# A nanobody against a thioredoxin-like protein from Calditrichota

The starting design is a nanobody that lays its CDR3 loop and neighbouring framework against the target, a thioredoxin-like fold domain-containing protein from Calditrichota. All structures and effects on binding are predictions, presumably sensible but never measured.

Target sequence: MFKPYGLDMEAVETKFSALKNEVKLIFFTRESQCIHCKEAKRLYERLASVTHKIKYEKYNFAINAEKDREYNVFAVPALAIIGAKDYGIRYYGYPHGTELNNFIDDLIYVSRAENKLAPKVMRKIQELQKETQLKIFISPVCPYSLSVAKLGLKLAVASDQIRVDIIDAMEFLEIAEKYHVRGIPMTVVNEENSFYGALDDEEYVDALLKLA

Starting design: QVQLVESGGGSVQAGGSLRLSCAASGSLINIAVYGWFRQAPGKEREGVAALLVSSGTTYYANSVKGRFTVSLDNAKNTVYLQMNSLKPEDTALYYCAAVELSPGGGGMYRFRLYWGQGTQVTVSA

Predicted structure:
Amino acid sequence: MFKPYGLDMEAVETKFSALKNEVKLIFFTRESQCIHCKEAKRLYERLASVTHKIKYEKYNFAINAEKDREYNVFAVPALAIIGAKDYGIRYYGYPHGTELNNFIDDLIYVSRAENKLAPKVMRKIQELQKETQLKIFISPVCPYSLSVAKLGLKLAVASDQIRVDIIDAMEFLEIAEKYHVRGIPMTVVNEENSFYGALDDEEYVDALLKLA
Amino acid sequence: QVQLVESGGGSVQAGGSLRLSCAASGSLINIAVYGWFRQAPGKEREGVAALLVSSGTTYYANSVKGRFTVSLDNAKNTVYLQMNSLKPEDTALYYCAAVELSPGGGGMYRFRLYWGQGTQVTVSA
């Protein structure tokens, strides 16, 4: 059952039966000058209405500047996805269209925090001893970029050293220009070095570790 | 190569209307999005409206929703921004933008952003 203009909330409710730990959606917004802030707010409020295991908070960016600093948020619309702890996962944009199901699955992954990485990949990431910030530029029309974003999210759950900003390049054109984005997906490591493409898990981690 | 040329700016009294045009030329087959942005003096450039080419779906900043309408004339390759009920705070340099997004192989999409030169809109009280 699918609604062309919104989430199938019956399907979402069914998927949310798999939630384990509470997930808090910390939404950063702006009253004006934000194309998708109203739609994003409506989405997150609806998700929180489905289950007590999804909590919702909203802050006005720059007005609540202490919160911007606390959660390391630099643009809006933005979402901090908090599970049993803050794994450092930030989403910049508004999940919609084909991205919605992936977003729901991401919430479930954060809620359960179960390692789905192959043991070899997990061992490589567990050896990381340097704080590592990833910026992953994506587009909803590129399925490969959504797969890389999901890997970044899994890595952040798996390692206390990894924080991830997932950035919709179509929503944030000025930011995409700042980082010289010329292809999607693109991963920026610690603001310094970057690489392109939807690498498999081991290749991605190898590329990330070389640049960290 | 894509070129974008804006026109239709000018001065108008509050409550008035203007229609901005953005003529697109060049290789347009892979343009995924047209957008309108604006920049007031001393402020950061901000998104105003966007149009997804494949579906015609439109998006608007809350500050202009209900007052501005973005549209595309495919025959003329021209993007319009109809601005009604203008307010002094709408005073800005208005830019047209286009996003090229095409499959690049190897699990990558090529991404390129094009900007026009801008057209000034001034709304007096």
């Amino acid at each position: 059952m699918f609604k062309p203009y919104g989430l199938d909330m019956e399907a979402v409710e069914t998927k949310f039966s798999a939630l384990k730990n509470e997930v808090k959606l910390i939404f950063f917004t702006r009253e004006s000058q934000c194309i998708h802030c109203k739609e994003a707010k409506r989405l997150y409020e609806r998700l929180a209405s489905v289950t007590h295991k999804i909590k919702y908070e909203k802050y006005n960016f720059a007005i609540n500047a202490e919160k911007d600093r606390e959660y390391n948020v630099f643009a809006v619309p933005a979402l901090a996805i908090i599970g049993a702890k803050d794994y450092g996962i930030r989403y910049y944009g508004y999940p919609h269209g084909t991205e919605l199901n992936n977003f729901i699955d991401d919430l479930i992954y954060v809620s359960r925090a179960e390692n789905k990485l192959a043991p070899k990949v997990m061992r490589k990431i567990q050896e990381l001893q340097k704080e590592t910030q990833l910026k992953i530029f994506i587009s909803p029309v590129c399925p490969y970029s959504l797969s890389v974003a999901k890997l970044g999210l899994k890595l952040a759950v798996a390692s206390d050293q990894i924080r991830v900003d997932i950035i919709d390049a179509m929503e944030f054109l000025e930011i995409a220009e700042k980082y010289h984005v010329r292809g999607i997906p693109m991963t920026v490591v610690n603001e310094e070095n970057s690489f392109y493409g939807a690498l498999d898990d081991e290749e991605y981690v190898d590329a990330l570790l070389k640049l960290a | 190569q894509v070129q974008l040329v804006e026109s239709g700016g000018g001065s108008v009294q509050a409550g008035g209307s203007l229609r901005l045009s953005c003529a697109a030329s060049g290789s347009l087959i892979n343009i995924a999005v047209y957008g309108w942005f604006r920049q007031a003096p001393g402020k950061e450039r901000e998104g105003v409206a966007a149009l997804l080419v494949s579906s015609g779906t439109t998006y608007y900043a809350n500050s202009v929703k209900g007052r501005f309408t973005v549209s595309l004339d495919n025959a003329k390759n021209t993007v319009y921004l109809q601005m009604n009920s203008l307010k002094p705070e709408d005073t800005a340099l208005y830019y047209c933008a286009a996003v090229e997004l095409s499959p690049g192989g190897g699990g990558m999409y090529r991404f390129r952003l094009y900007w026009g030169q801008g057209t000034q809109v001034t709304v007096s009280a």

Numbering runs sequentially along each chain. In CDR3, Y109 and F111 form backbone hydrogen bonds with target I184 and R182. Binder V33, F37, V99, L101 and L113 cover a hydrophobic patch formed by target M170 and L173. At its rim, binder R45 forms a salt bridge with target E174, and binder W115 hydrogen-bonds to target E177. Each step is compared with the baseline, the best design so far.

## CDR2 and the flanks of CDR3

Step 1, Y59Q/L113K, is expected to reduce affinity greatly. In the baseline, Y59 rests on target I35 and H36, and L113 on target L173 and E177. The variant cannot be placed reliably, so its contacts offer no explanation.

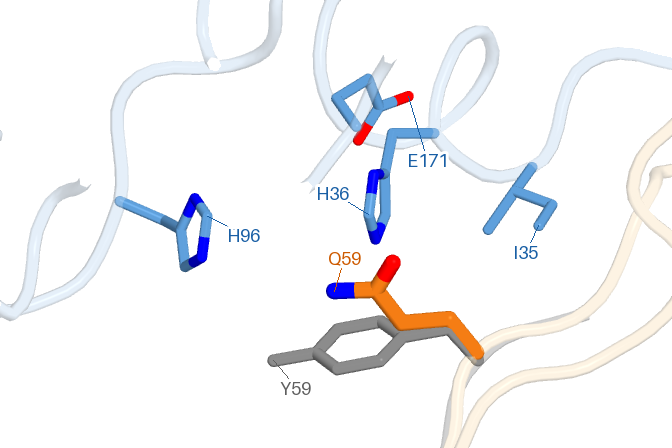
Y59Q overlaid on the baseline pose near target I35, H36 and H96, with the old side chain gray, the new one orange and target residues blue. Throughout, dashed lines are the polar contacts of just the one model drawn; some don't hold up in repeat predictions, and the text doesn't count them.

Step 2, M108F/L113I, gives stronger predicted binding and becomes the baseline. Where M108 lay against target G183 and Y196, the phenyl ring grazes Y144, G183, I184, P185 and G197. I113 keeps the leucine's partners, while binder Y109 gains target P143 and Y144. The loop may fit better, though neither change can be credited alone.

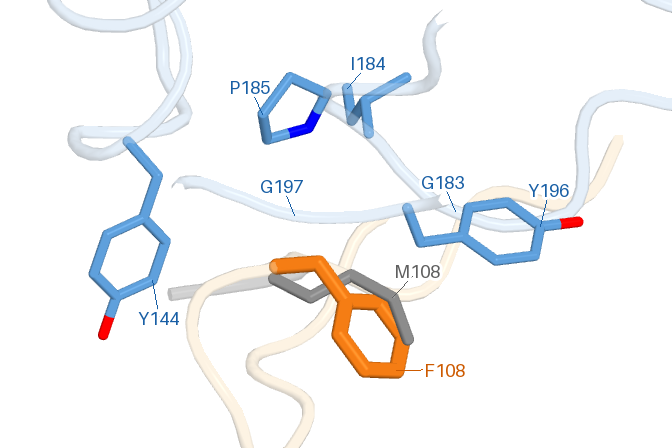
M108F among target Y144, G183, P185 and Y196.

Step 3, L101Y, is expected to make a weaker binder. The tyrosine keeps the leucine's contact with target V141 and adds a hydrogen bond to S139. These contacts do not explain the loss.

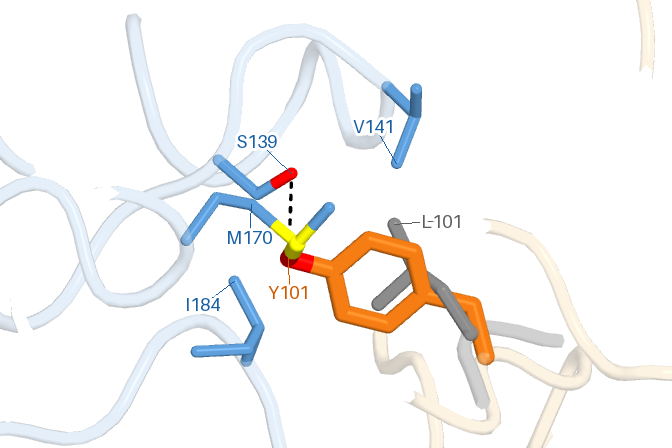
L101Y beside target S139, V141 and M170.

Step 4, T57A, leaves predicted binding about the same and is not kept. Neither side chain at this CDR2 position touches the target consistently.

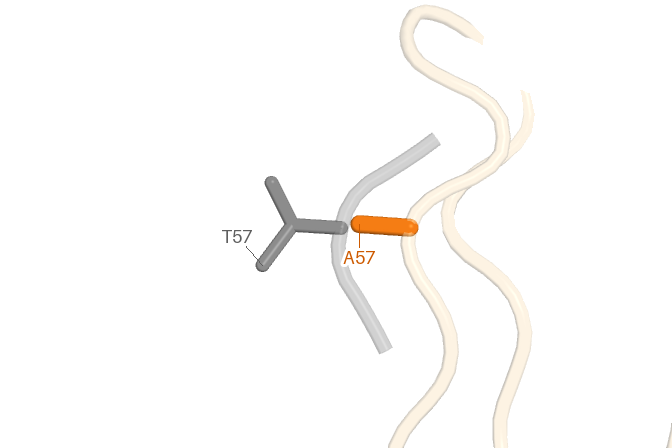
T57A, with no target residue close enough to draw.

Step 5, Y59Q alone, has little expected effect on affinity, and Y59 stays. Glutamine gives up target I35 but hydrogen-bonds to H36, while binder A61 picks up the I35 contact. This tolerance points to L113K as the likely problem in step 1.

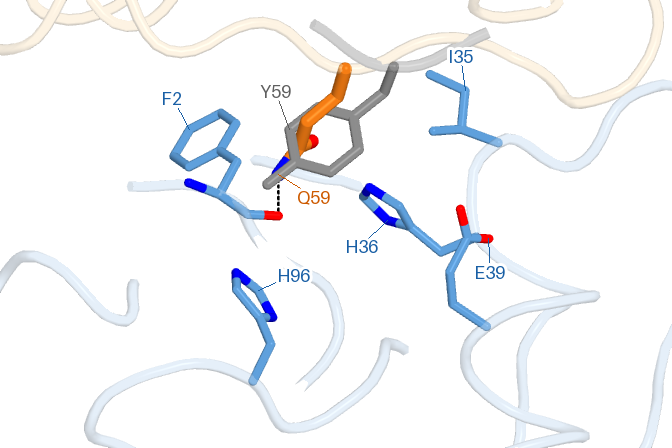
Y59Q near target I35, H36, E39 and H96.

## CDR3 along the target's R182–P185 loop

Step 6, F108Y/Y109R, is expected to reduce affinity. Y108 settles against target G183, I184, Y196 and G197. R109 preserves the backbone bond to target I184 and the contact with C142, but loses P143 and Y144, a surface that plausibly suits an aromatic ring better than a flexible cation. Binder L101 also leaves target V141, and binder G107 loses a backbone bond to target A198.

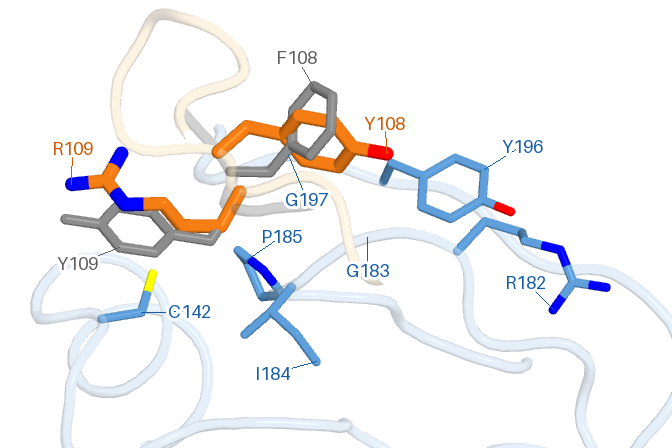
F108Y/Y109R beside target C142, G183, I184 and Y196.

With L101N/F108L in step 7, predicted binding is much weaker. N101 hydrogen-bonds to target S139 and touches V141 and M170, while L108 lies against target I184 and Y196. The bond from binder G107 to target A198 disappears, as does the contact of binder Y109 with target Y144. Both replacements for L101 bring a polar group near hydrophobic surface, which may cost more than a bond to S139 repays, although F108L could share responsibility here.

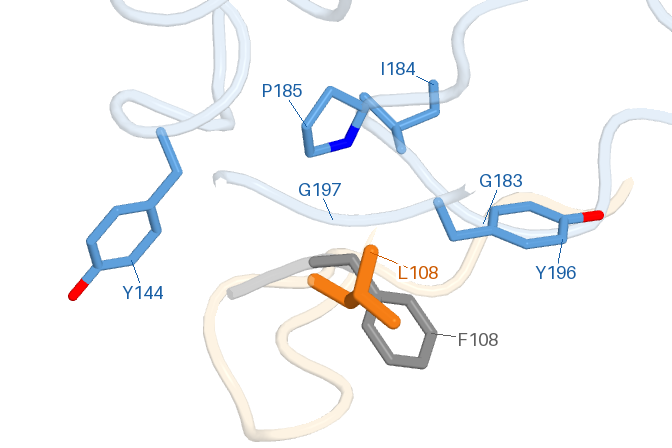
F108L near target Y144, I184 and Y196.

Step 8, A97V/F111Y, is expected to enhance affinity, and both changes carry forward. Alanine scarcely reached target L173, whereas the larger valine packs against it. Y111 retains the phenylalanine's contacts, adds target M170 and hydrogen-bonds to the backbone of A169. Binder F108 gains target Y196, while contacts with target V141, P143 and A198 lapse. Either the added packing or the new bond could explain the gain.

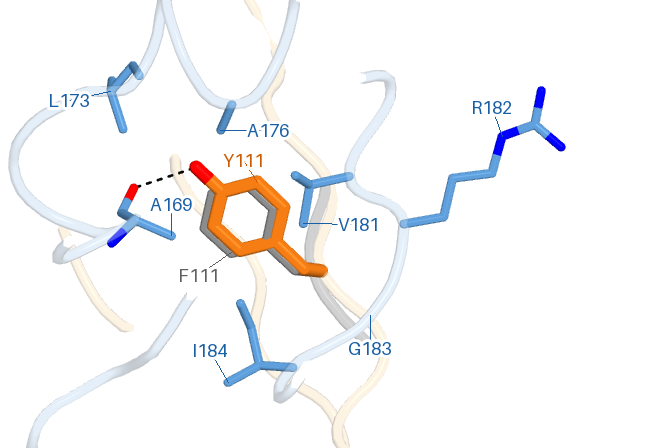
F111Y among target A169, A176, V181 and I184.

Step 9, Y59K/F108Y, leaves expected affinity essentially level, so the baseline stands. Lysine touches target I35 and H36 as tyrosine did. Y108 exchanges firm contact with target G183 and Y196 for several glancing ones, and the backbone bond from binder G107 to target A198 returns. Since F108Y is tolerated here, Y109R is the likelier cause of the loss in step 6.

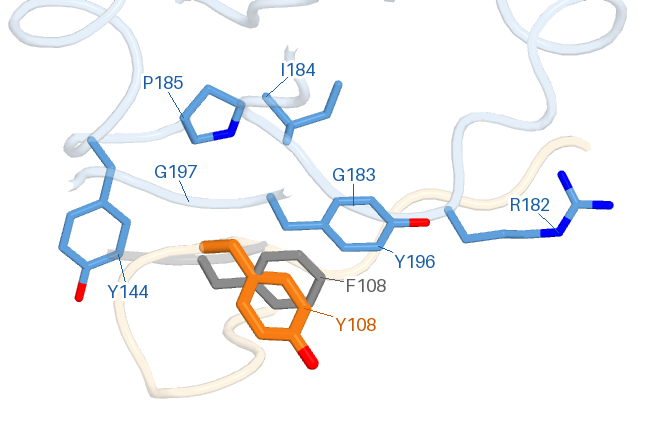
F108Y near target Y144, G183, P185 and Y196.

Step 10, the reversion Y111F, makes no appreciable difference to predicted binding, and Y111 remains. The bond to target A169 disappears, but the ring keeps its neighbours and the backbone still pairs with target R182. The hydroxyl seems dispensable, which suggests that A97V supplies most of the gain in step 8.

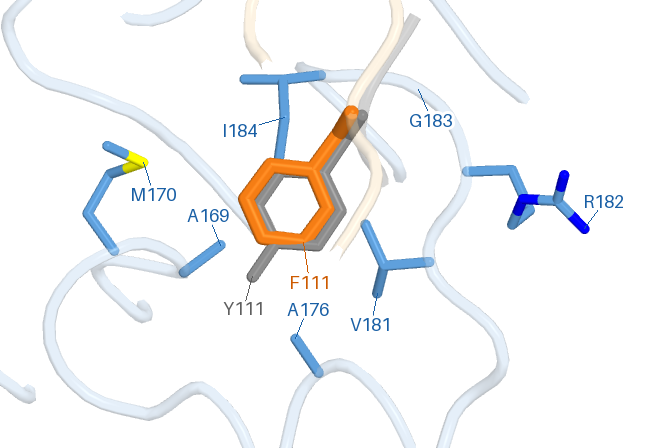
Y111F among target A169, M170, V181 and R182.

## Around target M170 and L173

Step 11, I113K, is expected to make a far weaker binder. Lysine forms a salt bridge with target E177 and a hydrogen bond to the backbone of L173, but gives up the isoleucine's packing against L173. Binder V97 loses that leucine too, and the salt bridge from binder R45 to target E174 breaks. As step 1 also suggests, a charge here probably cannot make up for lost hydrophobic cover.

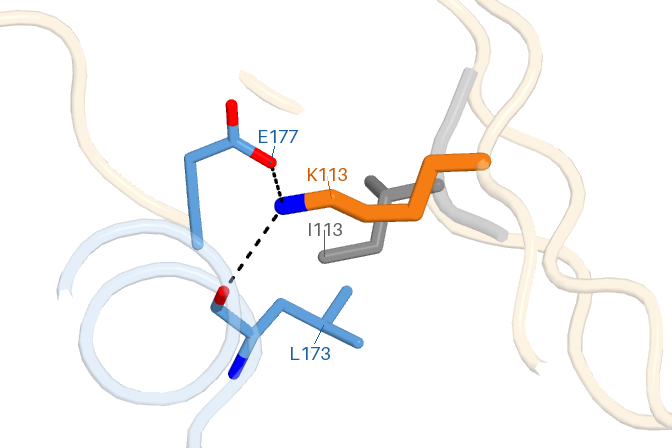
I113K beside target L173 and E177.

Step 12, V33Q, strengthens predicted binding and sets a new baseline. Like valine, this CDR1 glutamine lies against target M170, but its amide also hydrogen-bonds to that residue's backbone. Binder F37 gains target E174, and binder E46 bonds to the target's own Q33, although binder Y111 loses M170. The benefit plausibly comes from adding a polar bond while the side chain keeps its packing.

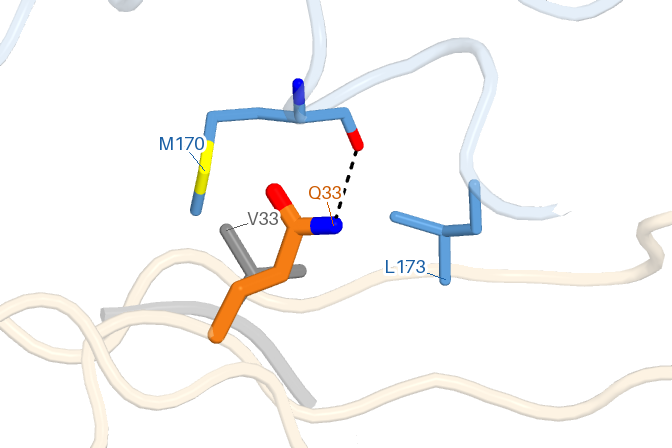
V33Q beside target M170 and L173.

Step 13, Y109W/I113Y, is expected to reduce affinity sharply. Tryptophan keeps the tyrosine's contacts and adds target V141 and P143, but Y113 only brushes target L173 and E177, where isoleucine sat firmly. The nanobody shifts, breaking the salt bridge from binder R45 to target E174 and parting binder E46 from target Q33. A ring may be too bulky at position 113, though the two changes are not separated.

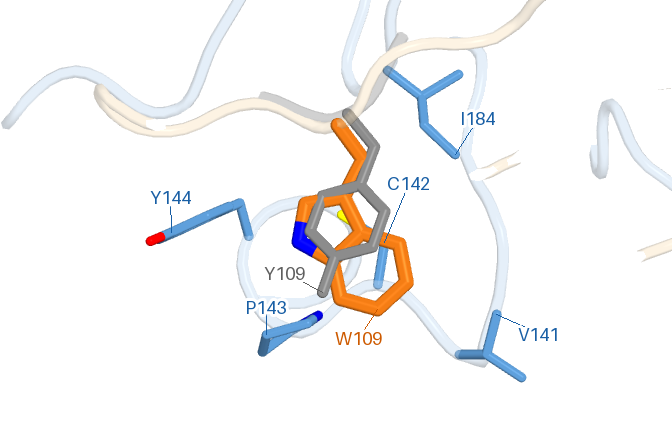
Y109W beside target V141, C142, P143 and Y144.

## The CDR3 tip and the CDR2 edge

After L52H/F108I in step 14, predicted binding is much the same, and neither change is kept. Histidine grazes target H96 where leucine had no steady partner, while binder Y59 loses its bond to H96. I108 covers target G183 and Y196 as phenylalanine did and adds G197, so a ring seems unnecessary there.

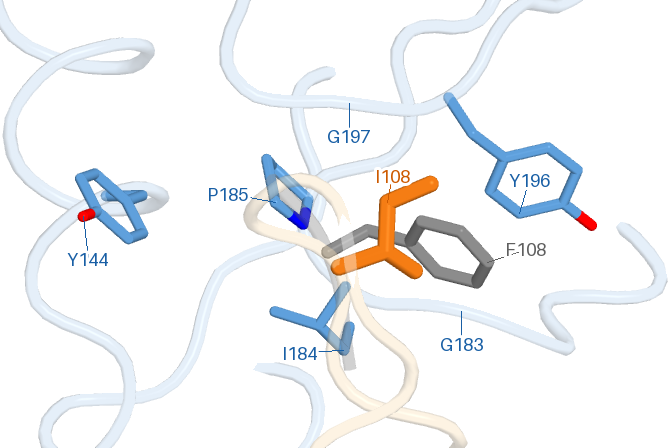
F108I near target G183, Y196 and G197.

Step 15, G107R, is expected to bind about as well as the baseline, which stands. Glycine made only light contact, whereas arginine lies against target Y144, A198 and L199, bonds to the A198 backbone and forms a salt bridge with E203. Solvent exposure and the cost of ordering a long side chain may offset these gains, as may the loss of framework interactions with target E174 and Q33.

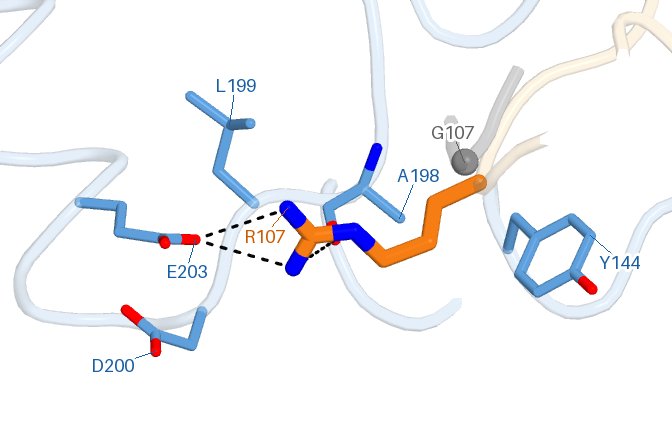
G107R near target Y144, A198, L199 and E203.

Step 16, Y59A/G107L, is neutral for predicted affinity and is not adopted. Alanine keeps target H36 but loses I35 and the bond to H96. Leucine rests on target Y144, and its backbone pairs with A198. The effects may cancel, or both may be small.

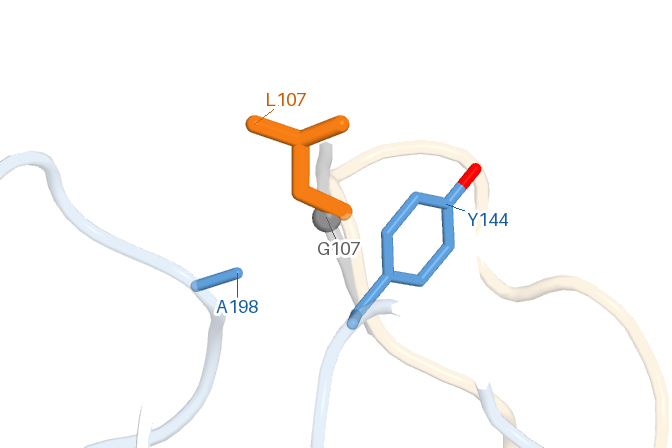
G107L beside target Y144 and A198.

## The interface as a whole

The best design is that of step 12, carrying V33Q/A97V/M108F/F111Y/L113I. It is expected to be a much stronger binder than the starting design, and its interface is modelled with confidence.

Final design: QVQLVESGGGSVQAGGSLRLSCAASGSLINIAQYGWFRQAPGKEREGVAALLVSSGTTYYANSVKGRFTVSLDNAKNTVYLQMNSLKPEDTALYYCVAVELSPGGGGFYRYRIYWGQGTQVTVSA

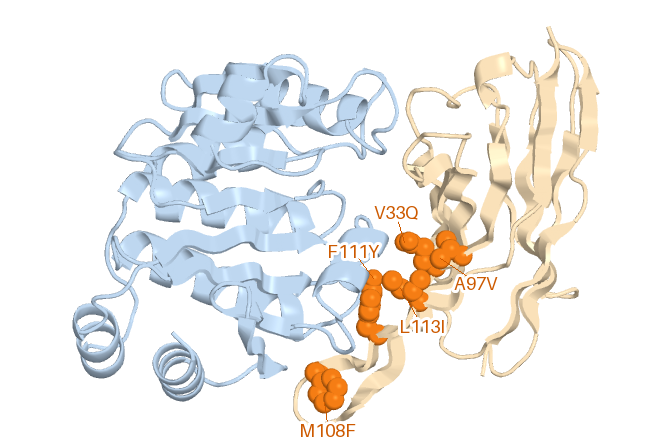
The final complex, with the target pale blue, the binder pale orange and side chains that differ from the start as orange spheres.

The predictions favor a binder that covers target M170 and L173 with hydrophobic side chains while pairing its CDR3 backbone with target R182 and I184. On the binder, that means valine at 97 and 99, leucine at 101 and a branched aliphatic residue at 113. Glutamine at 33 adds a bond to the target backbone, tyrosine suits 109, and either phenylalanine or tyrosine serves at 111. Binder positions 57, 59, 107 and 108 appear more permissive.

The predictions disfavor lysine at 113 and tyrosine at 101. With less certainty, because these come in paired changes, they also disfavor asparagine at 101, arginine or tryptophan at 109 and tyrosine at 113. Extra hydrogen bonds and salt bridges alone are a poor guide to predicted affinity here, and are best sought where they leave the hydrophobic packing intact.